# Substitutions in a minibinder against a branched-chain-amino-acid transaminase

The target is a branched-chain-amino-acid transaminase from Planctomycetia, possibly just one domain of it. The site combines its N-terminal loop with a second loop and neighboring helices. The binder has 65 residues and four strands. Every structure and binding effect described here is a computational prediction, not a measurement.

Target sequence: MLLPKYDVSLRLLNSDQSNPTPIALFNEDIVPRGHLHIELDDIGFVMGTTISERLRTFGGQLFQADEHFARLALSLESVGIASVELLSRVQAAAIEIIAHNRALSGTGSDLGLVVLITPGRAATNEPTVLVYSSALPFSEMHRWYSDGVSLQVASHRQVPETCWPSHLKCRSRMHYYLADREARSKQSDARALLLDQQGNVAEASTANLLIYNKNKALVSPRKENILPGISLSVLEKLAAQLGVDFQYADFSAAELMEADEVMLCSTSPSVWAVRECNGQACGAGADGEMVRTLQQGFSDLVGLDIVAQAAELAAR

Starting binder: GDIPEGAVLVMIMSWTEKNEKGEIVDVQANTYYDAKERQIVQESFIYNHKTGKTTRVIAIFKRKN

Predicted complex (target, then binder):
Amino acid sequence: MLLPKYDVSLRLLNSDQSNPTPIALFNEDIVPRGHLHIELDDIGFVMGTTISERLRTFGGQLFQADEHFARLALSLESVGIASVELLSRVQAAAIEIIAHNRALSGTGSDLGLVVLITPGRAATNEPTVLVYSSALPFSEMHRWYSDGVSLQVASHRQVPETCWPSHLKCRSRMHYYLADREARSKQSDARALLLDQQGNVAEASTANLLIYNKNKALVSPRKENILPGISLSVLEKLAAQLGVDFQYADFSAAELMEADEVMLCSTSPSVWAVRECNGQACGAGADGEMVRTLQQGFSDLVGLDIVAQAAELAAR
Amino acid sequence: GDIPEGAVLVMIMSWTEKNEKGEIVDVQANTYYDAKERQIVQESFIYNHKTGKTTRVIAIFKRKN
């Protein structure tokens, strides 16, 4: 239970400080957002061992927080960082950070939340812990919902499960950086699509991919070849509620091109359409019946129209 | 107890656990931030599968100085 474990030391910088700026967590301290830093000899920087989670709010409430924190716990276990006290501290900080920072942005807006945890500096053997809010990309999400997105198949492959467990969410993302650079050199607004080591579709940079095939099934690549996203699991549950078959299976880029709909899912935009791959139209684009149904399912679940929200907040 | 006026709901979590008697309980925790008192307020609904009863618990947490 969260409450029995919420006995962590959180320090205010100054109890008299009415701070009009965003706040964040640095290790055990609530600080102004601009005070966050990482030491050059931190293992998270030196070795790339930076465990991460990213959440967002809908109507000021952190969505799927229990699933996100469970994945964070699993990631921390995978790298040998003790998680019980750490998770309590992060959750308490997340609550205060979201409440404070959202109040600064006014009613009707929502925030992302980022958690970064490293083993820290080797000499101290104390983890570095960072928690901060971020703006959500409402202008980009509005365009994605309206137009769909373009993919370019990258020559860089997804990291195989033999390098680290597929469920380990970390900032070791050199392959995404290189893949996206390649994609944008071919088409400036494209996102990279990475294949697995066997040449099957894995995922886009920082987003899971799924298709709606001609047999009326939603199909995701197999979990061992992707980071199994929290949004992907929400879509699996929505599919079950809708009576739509949902499968985890291998498929090629050629099979993707034959699908009735192609879509991406991730924390900020929930679910949105792919309109083309390698410059060639695919799926049904943003007007696809299945992607619109899933967007409505997300909207019902979170108690607000996610598509309308992006359009409204993009105009501000 | 009541949720303090002006507290904002930030997080809802649900899980299943065993209580101190080893009984299976389902917990839903609604977690608020009360900016006026600088405190976290958690309202928990605890359903006990053995007894069929739901208990409501309000807990308040403040930072250590």

Each variant is compared with the parent sequence, the best design up to that point. Substitutions always refer to the binder.

## L9V

Does L9V make this a better or a worse binder? A much worse one, by prediction. In strand 1, L9 rests against the target's Q61. Valine is shorter and branches nearer the backbone, but the variant has no reliable pose, so the cause is unclear.

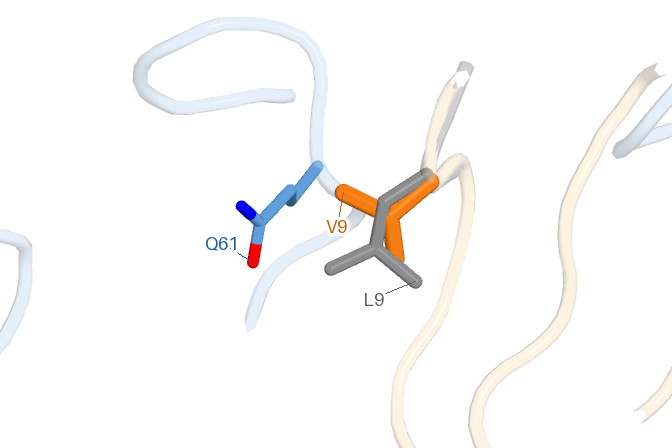
L9V overlaid on the parent pose beside target Q61, with the old side chain gray, the new one orange and target residues blue. Throughout, dashed lines are the polar contacts of just the one model drawn; the discussion ignores those that don't recur across predictions.

## W15E and V27I

How does predicted binding shift, if at all, with W15E and V27I? It shifts sharply downward. W15 in strand 1 lies against the target's M1, while V27 in strand 2 has no lasting contact. Replacing an aromatic ring with a charge beside methionine may be costly, but the substitutions come together and the new pose is uncertain.

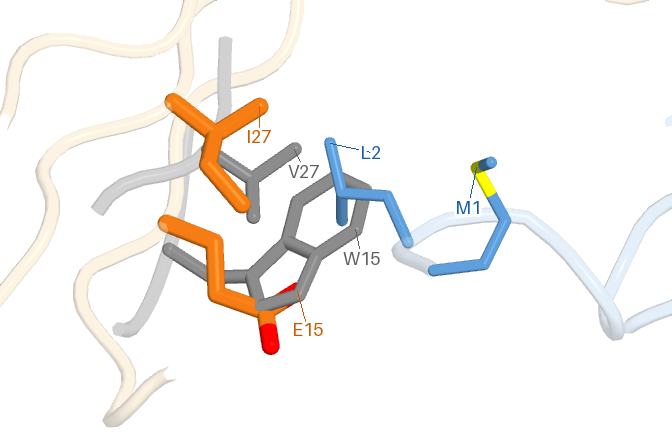
W15E and V27I, with target M1 and L2.

## S14T and R63M

Does binding survive S14T and R63M intact? Yes, and it is predicted to improve. In strand 1, the backbone of S14 hydrogen-bonds to the target's D66, which T14 only grazes. In strand 4, R63 touches the target's L10 and L12 and forms a salt bridge with E96; M63 keeps only the L10 contact.

The binder's R38 now takes over that salt bridge and hydrogen-bonds to the backbone of target L10, while binder W15 reaches target L3. Methionine may suit the leucine while leaving E96 to another arginine, though neither substitution is tested alone. Both enter the parent sequence.

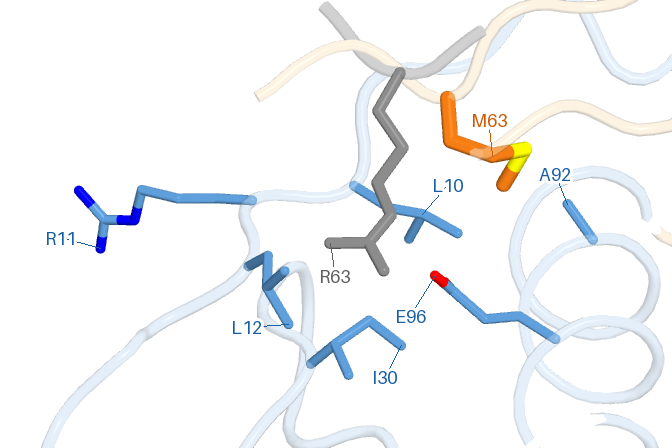
R63M, with target L10, R11, L12, I30, A92 and E96.

## E17D and N65L

Is the binder better or worse with E17D and N65L? Far worse in the prediction, with no dependable pose. E17 in strand 1 brushes the target's M1 and L2, and N65 in the terminal loop hydrogen-bonds to the backbone of target L12. Aspartate has less reach and leucine has no polar side-chain group, so either could contribute.

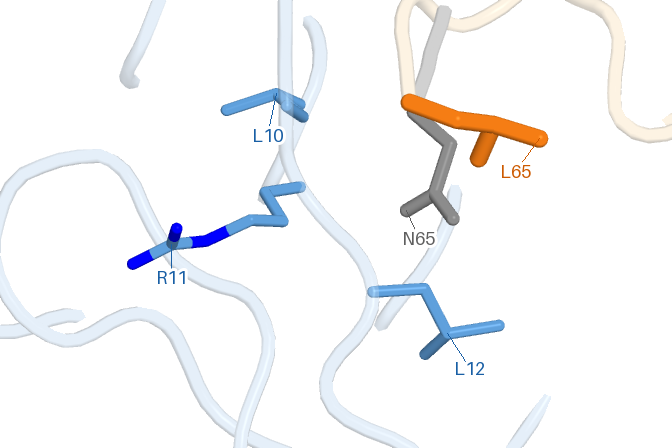
N65L overlaid on the parent pose, with target L10, R11 and L12.

## R38K

Which way does R38K move predicted binding? Steeply downward, leaving the pose in doubt. From strand 3, R38 pairs with the target's E96, hydrogen-bonds to the L10 backbone and leans on L12. Lysine keeps the charge, which suggests that arginine's broad guanidinium group is needed to serve several partners at once.

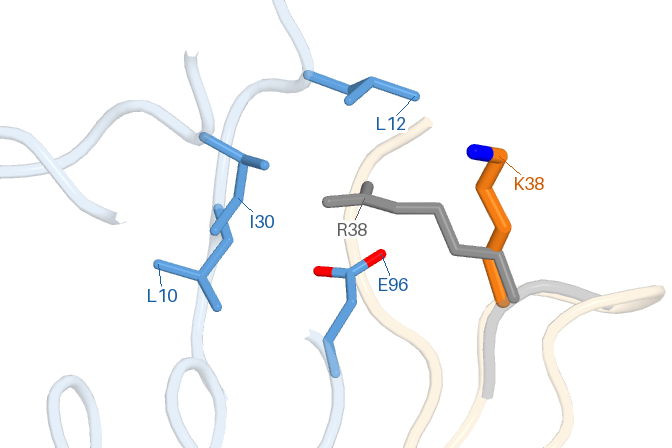
R38K overlaid on the parent pose, with target L10, L12, I30 and E96.

## Y33V

Does binding come through Y33V intact? No, it is predicted to weaken greatly, and the binder cannot be placed reliably. Y33 in strand 2 covers the target's helical I95, E96 and A99 and hydrogen-bonds to E96. Valine probably offers too little surface, and it has no hydroxyl.

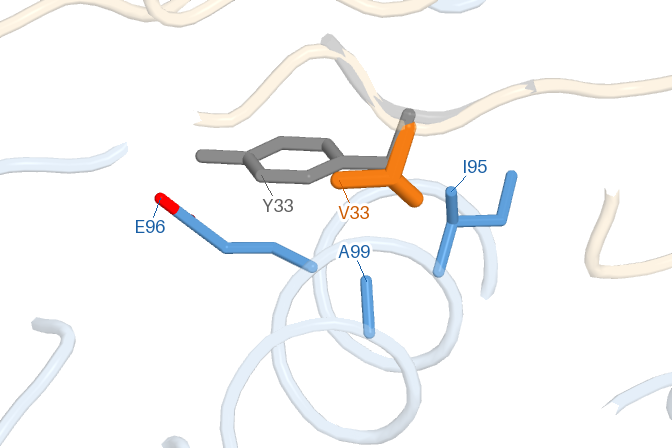
Y33V overlaid on the parent pose, with target I95, E96 and A99.

## M13H and Y33I

Do M13H and Y33I give a better or a worse binder? A far worse one is predicted, with an unresolved pose. M13 in strand 1 nestles against the target's P4 and D66; histidine is more polar and less flexible. Isoleucine, like valine, lacks the ring and hydroxyl that Y33 presents to the target helix. That could suffice, so the effect of M13H stays unknown.

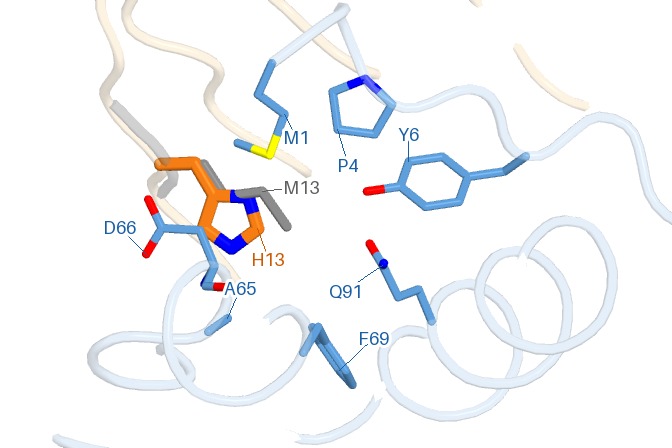
M13H overlaid on the parent pose, with target M1, P4, Y6, A65, D66, F69 and Q91.

## I40M

How does binding respond to I40M? The prediction falls steeply, and no convincing pose emerges. I40 in strand 3 fits against the target's Y6, A92 and I95. Methionine is also hydrophobic, so the compact, branched shape of isoleucine seems to matter.

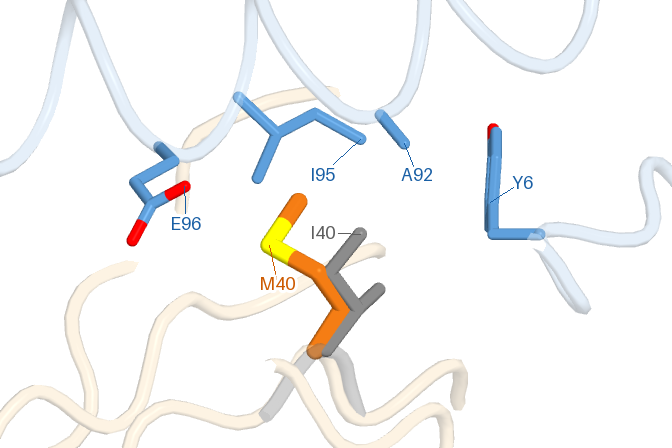
I40M overlaid on the parent pose, with target Y6, A92, I95 and E96.

## R38A and Q42E

Does binding withstand R38A and Q42E? No, it is expected to weaken greatly. Both lie in strand 3. A38 loses the arginine's contacts with target L10, L12 and E96. Q42 only skims target L3, P4 and Y6, whereas E42 forms a salt bridge with K5.

Elsewhere, binder M11 gains target Y6 and binder K64 gains target S9, while binder W15 loses target L3. Given R38K, the missing arginine is the likelier cause, and the new contacts do not compensate.

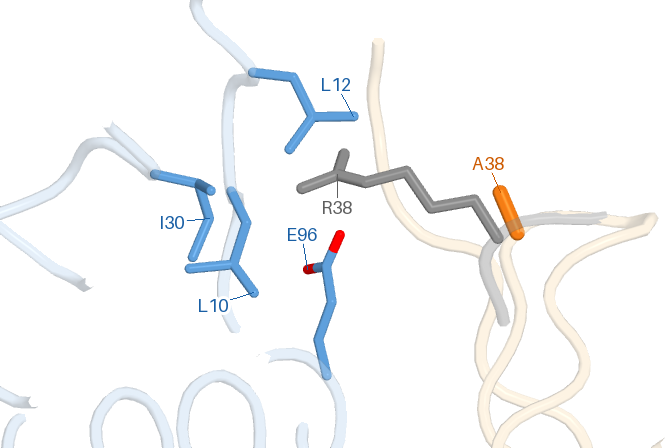
R38A, with target L10, L12, I30 and E96.

## L9W and N65H

Is a binder with L9W and N65H better or worse? Much worse, as modelled, and its placement is uncertain. Tryptophan adds bulk where L9 meets the target's Q61, and histidine changes the geometry where N65 bonds to the backbone of target L12. Their effects cannot be separated.

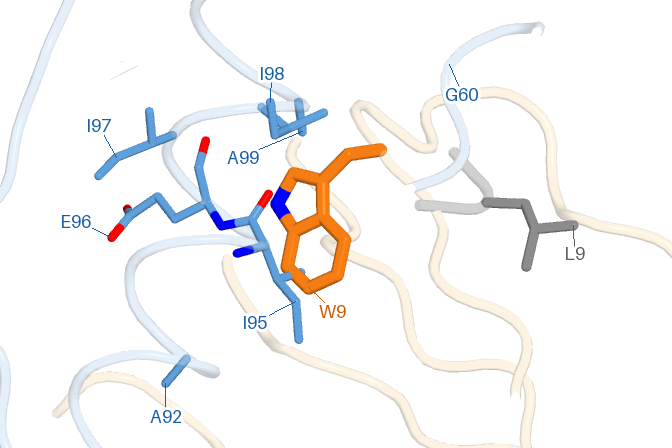
L9W overlaid on the parent pose, with target G60, A92, I95, E96, I97, I98 and A99.

## I40Y and F61E

Where does predicted binding go with I40Y and F61E? Far downward, without a trustworthy pose. Tyrosine may crowd the space that I40 fills by the target's Y6, A92 and I95. In strand 4, F61 lies along target K5, Y6 and D7, where glutamate would remove nonpolar surface and could be repelled by D7. Either might be responsible.

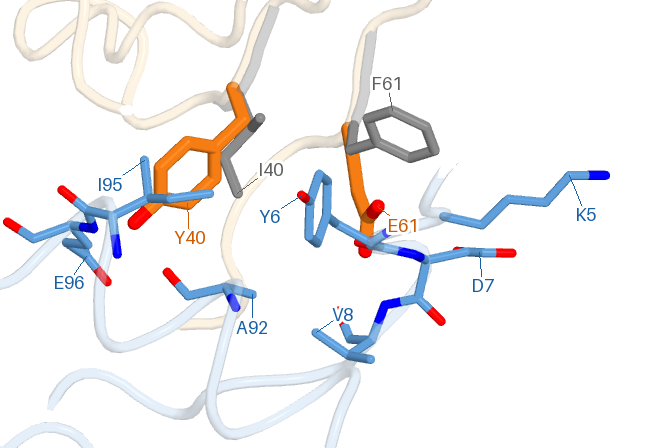
I40Y and F61E overlaid on the parent pose, with target K5, Y6, D7, V8, A92, I95 and E96.

## Y33N and Q42W

Is binding preserved with Y33N and Q42W? No, the prediction is much weaker and the pose unsettled. Asparagine can hydrogen-bond but probably cannot span the target's I95, E96 and A99 as Y33 does, consistent with the other smaller replacements. Tryptophan's effect where Q42 skims target L3, P4 and Y6 is not isolated.

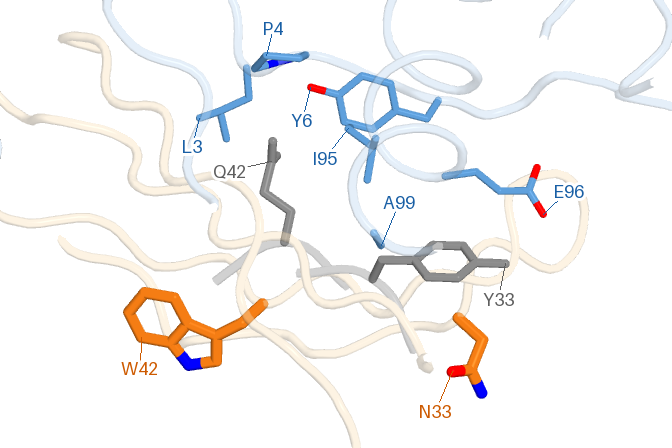
Y33N and Q42W overlaid on the parent pose, with target L3, P4, Y6, I95, E96 and A99.

## L9N

Does L9N make for a better or a worse binder? A far worse one, computationally, with no secure pose. A polar amide replaces the leucine beside the target's Q61. Nonpolar character may help here, though that alone would not explain the valine result.

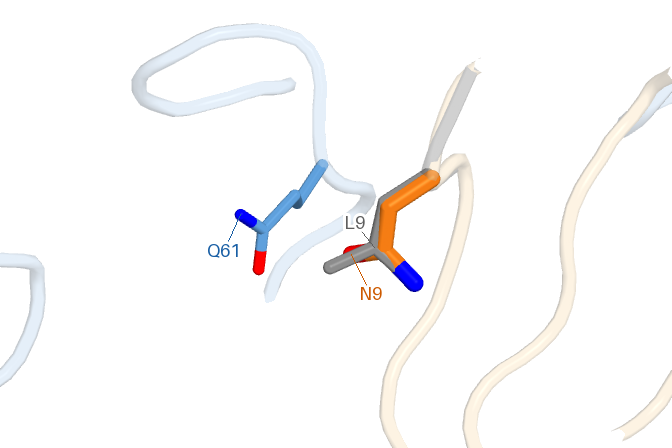
L9N overlaid on the parent pose, with target Q61.

## D2E

How does binding shift, if at all, with D2E? It is predicted to shift upward. Position 2 lies in the binder's opening loop, and neither acid makes lasting contact with the target, so the contacts do not explain the gain. D2E joins the parent sequence.

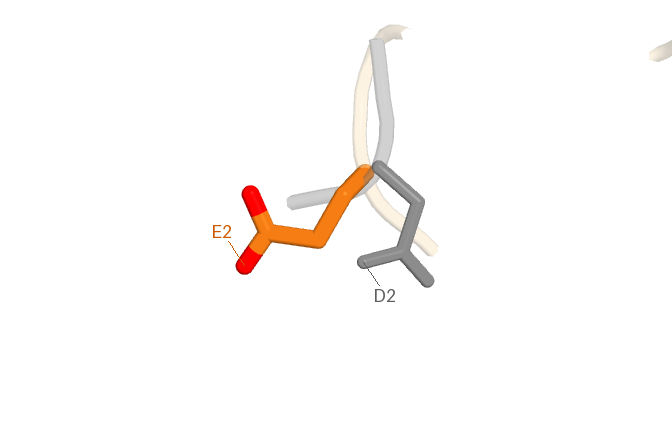
D2E, with no target residue near enough to draw.

## T31Y and F61I

Does binding survive T31Y and F61I? Yes, and the prediction improves. In strand 2, T31 touches the target's Y6 and I95, while Y31 touches only I95. In strand 4, F61 contacts target Y6 and D7, while I61 meets V8.

Binder K62 gains a backbone-to-backbone hydrogen bond with target V8, binder T14 bonds to target D66, and binder I40 loses target Y6. The target's N-terminal loop may settle better along strand 4, but the credit belongs to the pair. Both are carried forward.

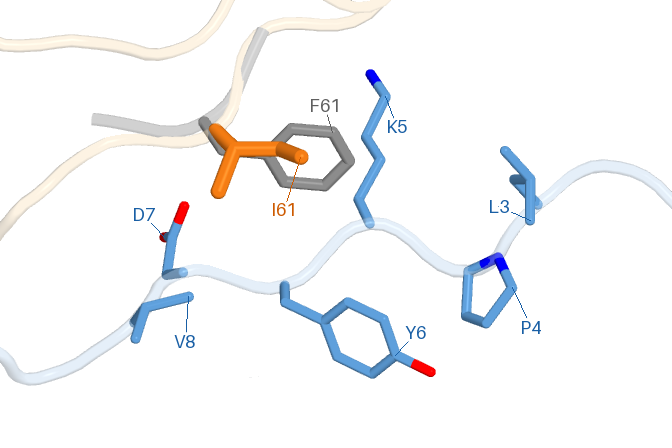
F61I, with target L3, P4, K5, Y6, D7 and V8.

## L9V and A29S

Is the binder better or worse with L9V and A29S? Neither; predicted binding stays comparable, and the parent sequence is kept. V9 only brushes the target's G60 and Q61, loosening the contact L9 makes with Q61. Position 29 in strand 2 has no lasting contact before or after. Binder I12 gains target Q61 and binder M13 gains target A65, perhaps compensating.

Valine's earlier cost therefore seems to depend on context, though both A29S and the changed parent could account for the difference.

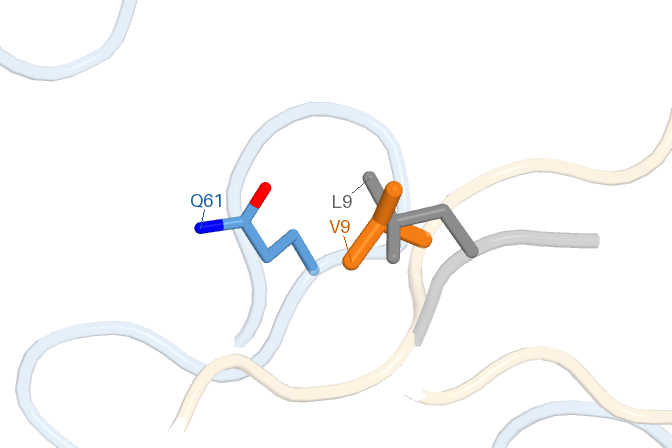
L9V, with target Q61.

## What this target wants from a binder

The best design carries D2E, S14T, T31Y, F61I and R63M. It is predicted to bind far better than the start, with a confidently modelled interface.

Final binder: GEIPEGAVLVMIMTWTEKNEKGEIVDVQANYYYDAKERQIVQESFIYNHKTGKTTRVIAIIKMKN

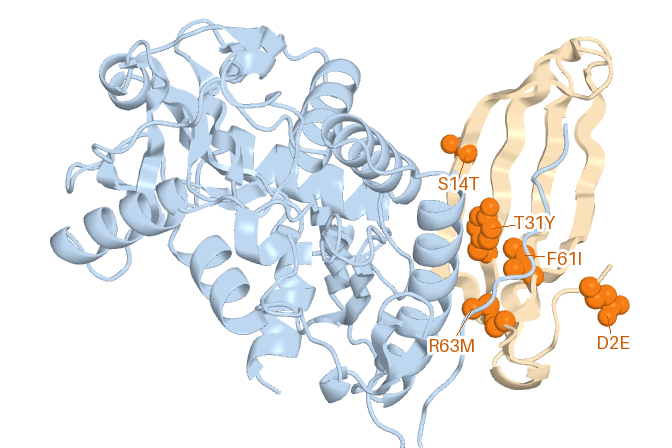
The whole final complex, with the target pale blue, the binder pale orange and side chains that differ from the start as orange spheres.

The predictions favor a nonpolar surface over the target's I95, supplied by binder V10, M11, Y31, Y33 and I40. Backbone hydrogen bonds flank it, joining binder V10 to target L62 and binder K62 and K64 to the target's V8 to L10 stretch. Binder T14 bonds to target D66.

Single substitutions most clearly support tyrosine at binder position 33, arginine at 38 and compact isoleucine at 40, with Y33 and R38 both engaging target E96. Leucine is the safest choice at 9. Nonpolar I61 and M63, facing target V8 and L10, are favored as parts of pairs, and N65 is worth keeping on less direct evidence.

The predictions argue against smaller side chains at 33, longer ones at 40, asparagine at 9 and any loss of arginine at 38, even to lysine.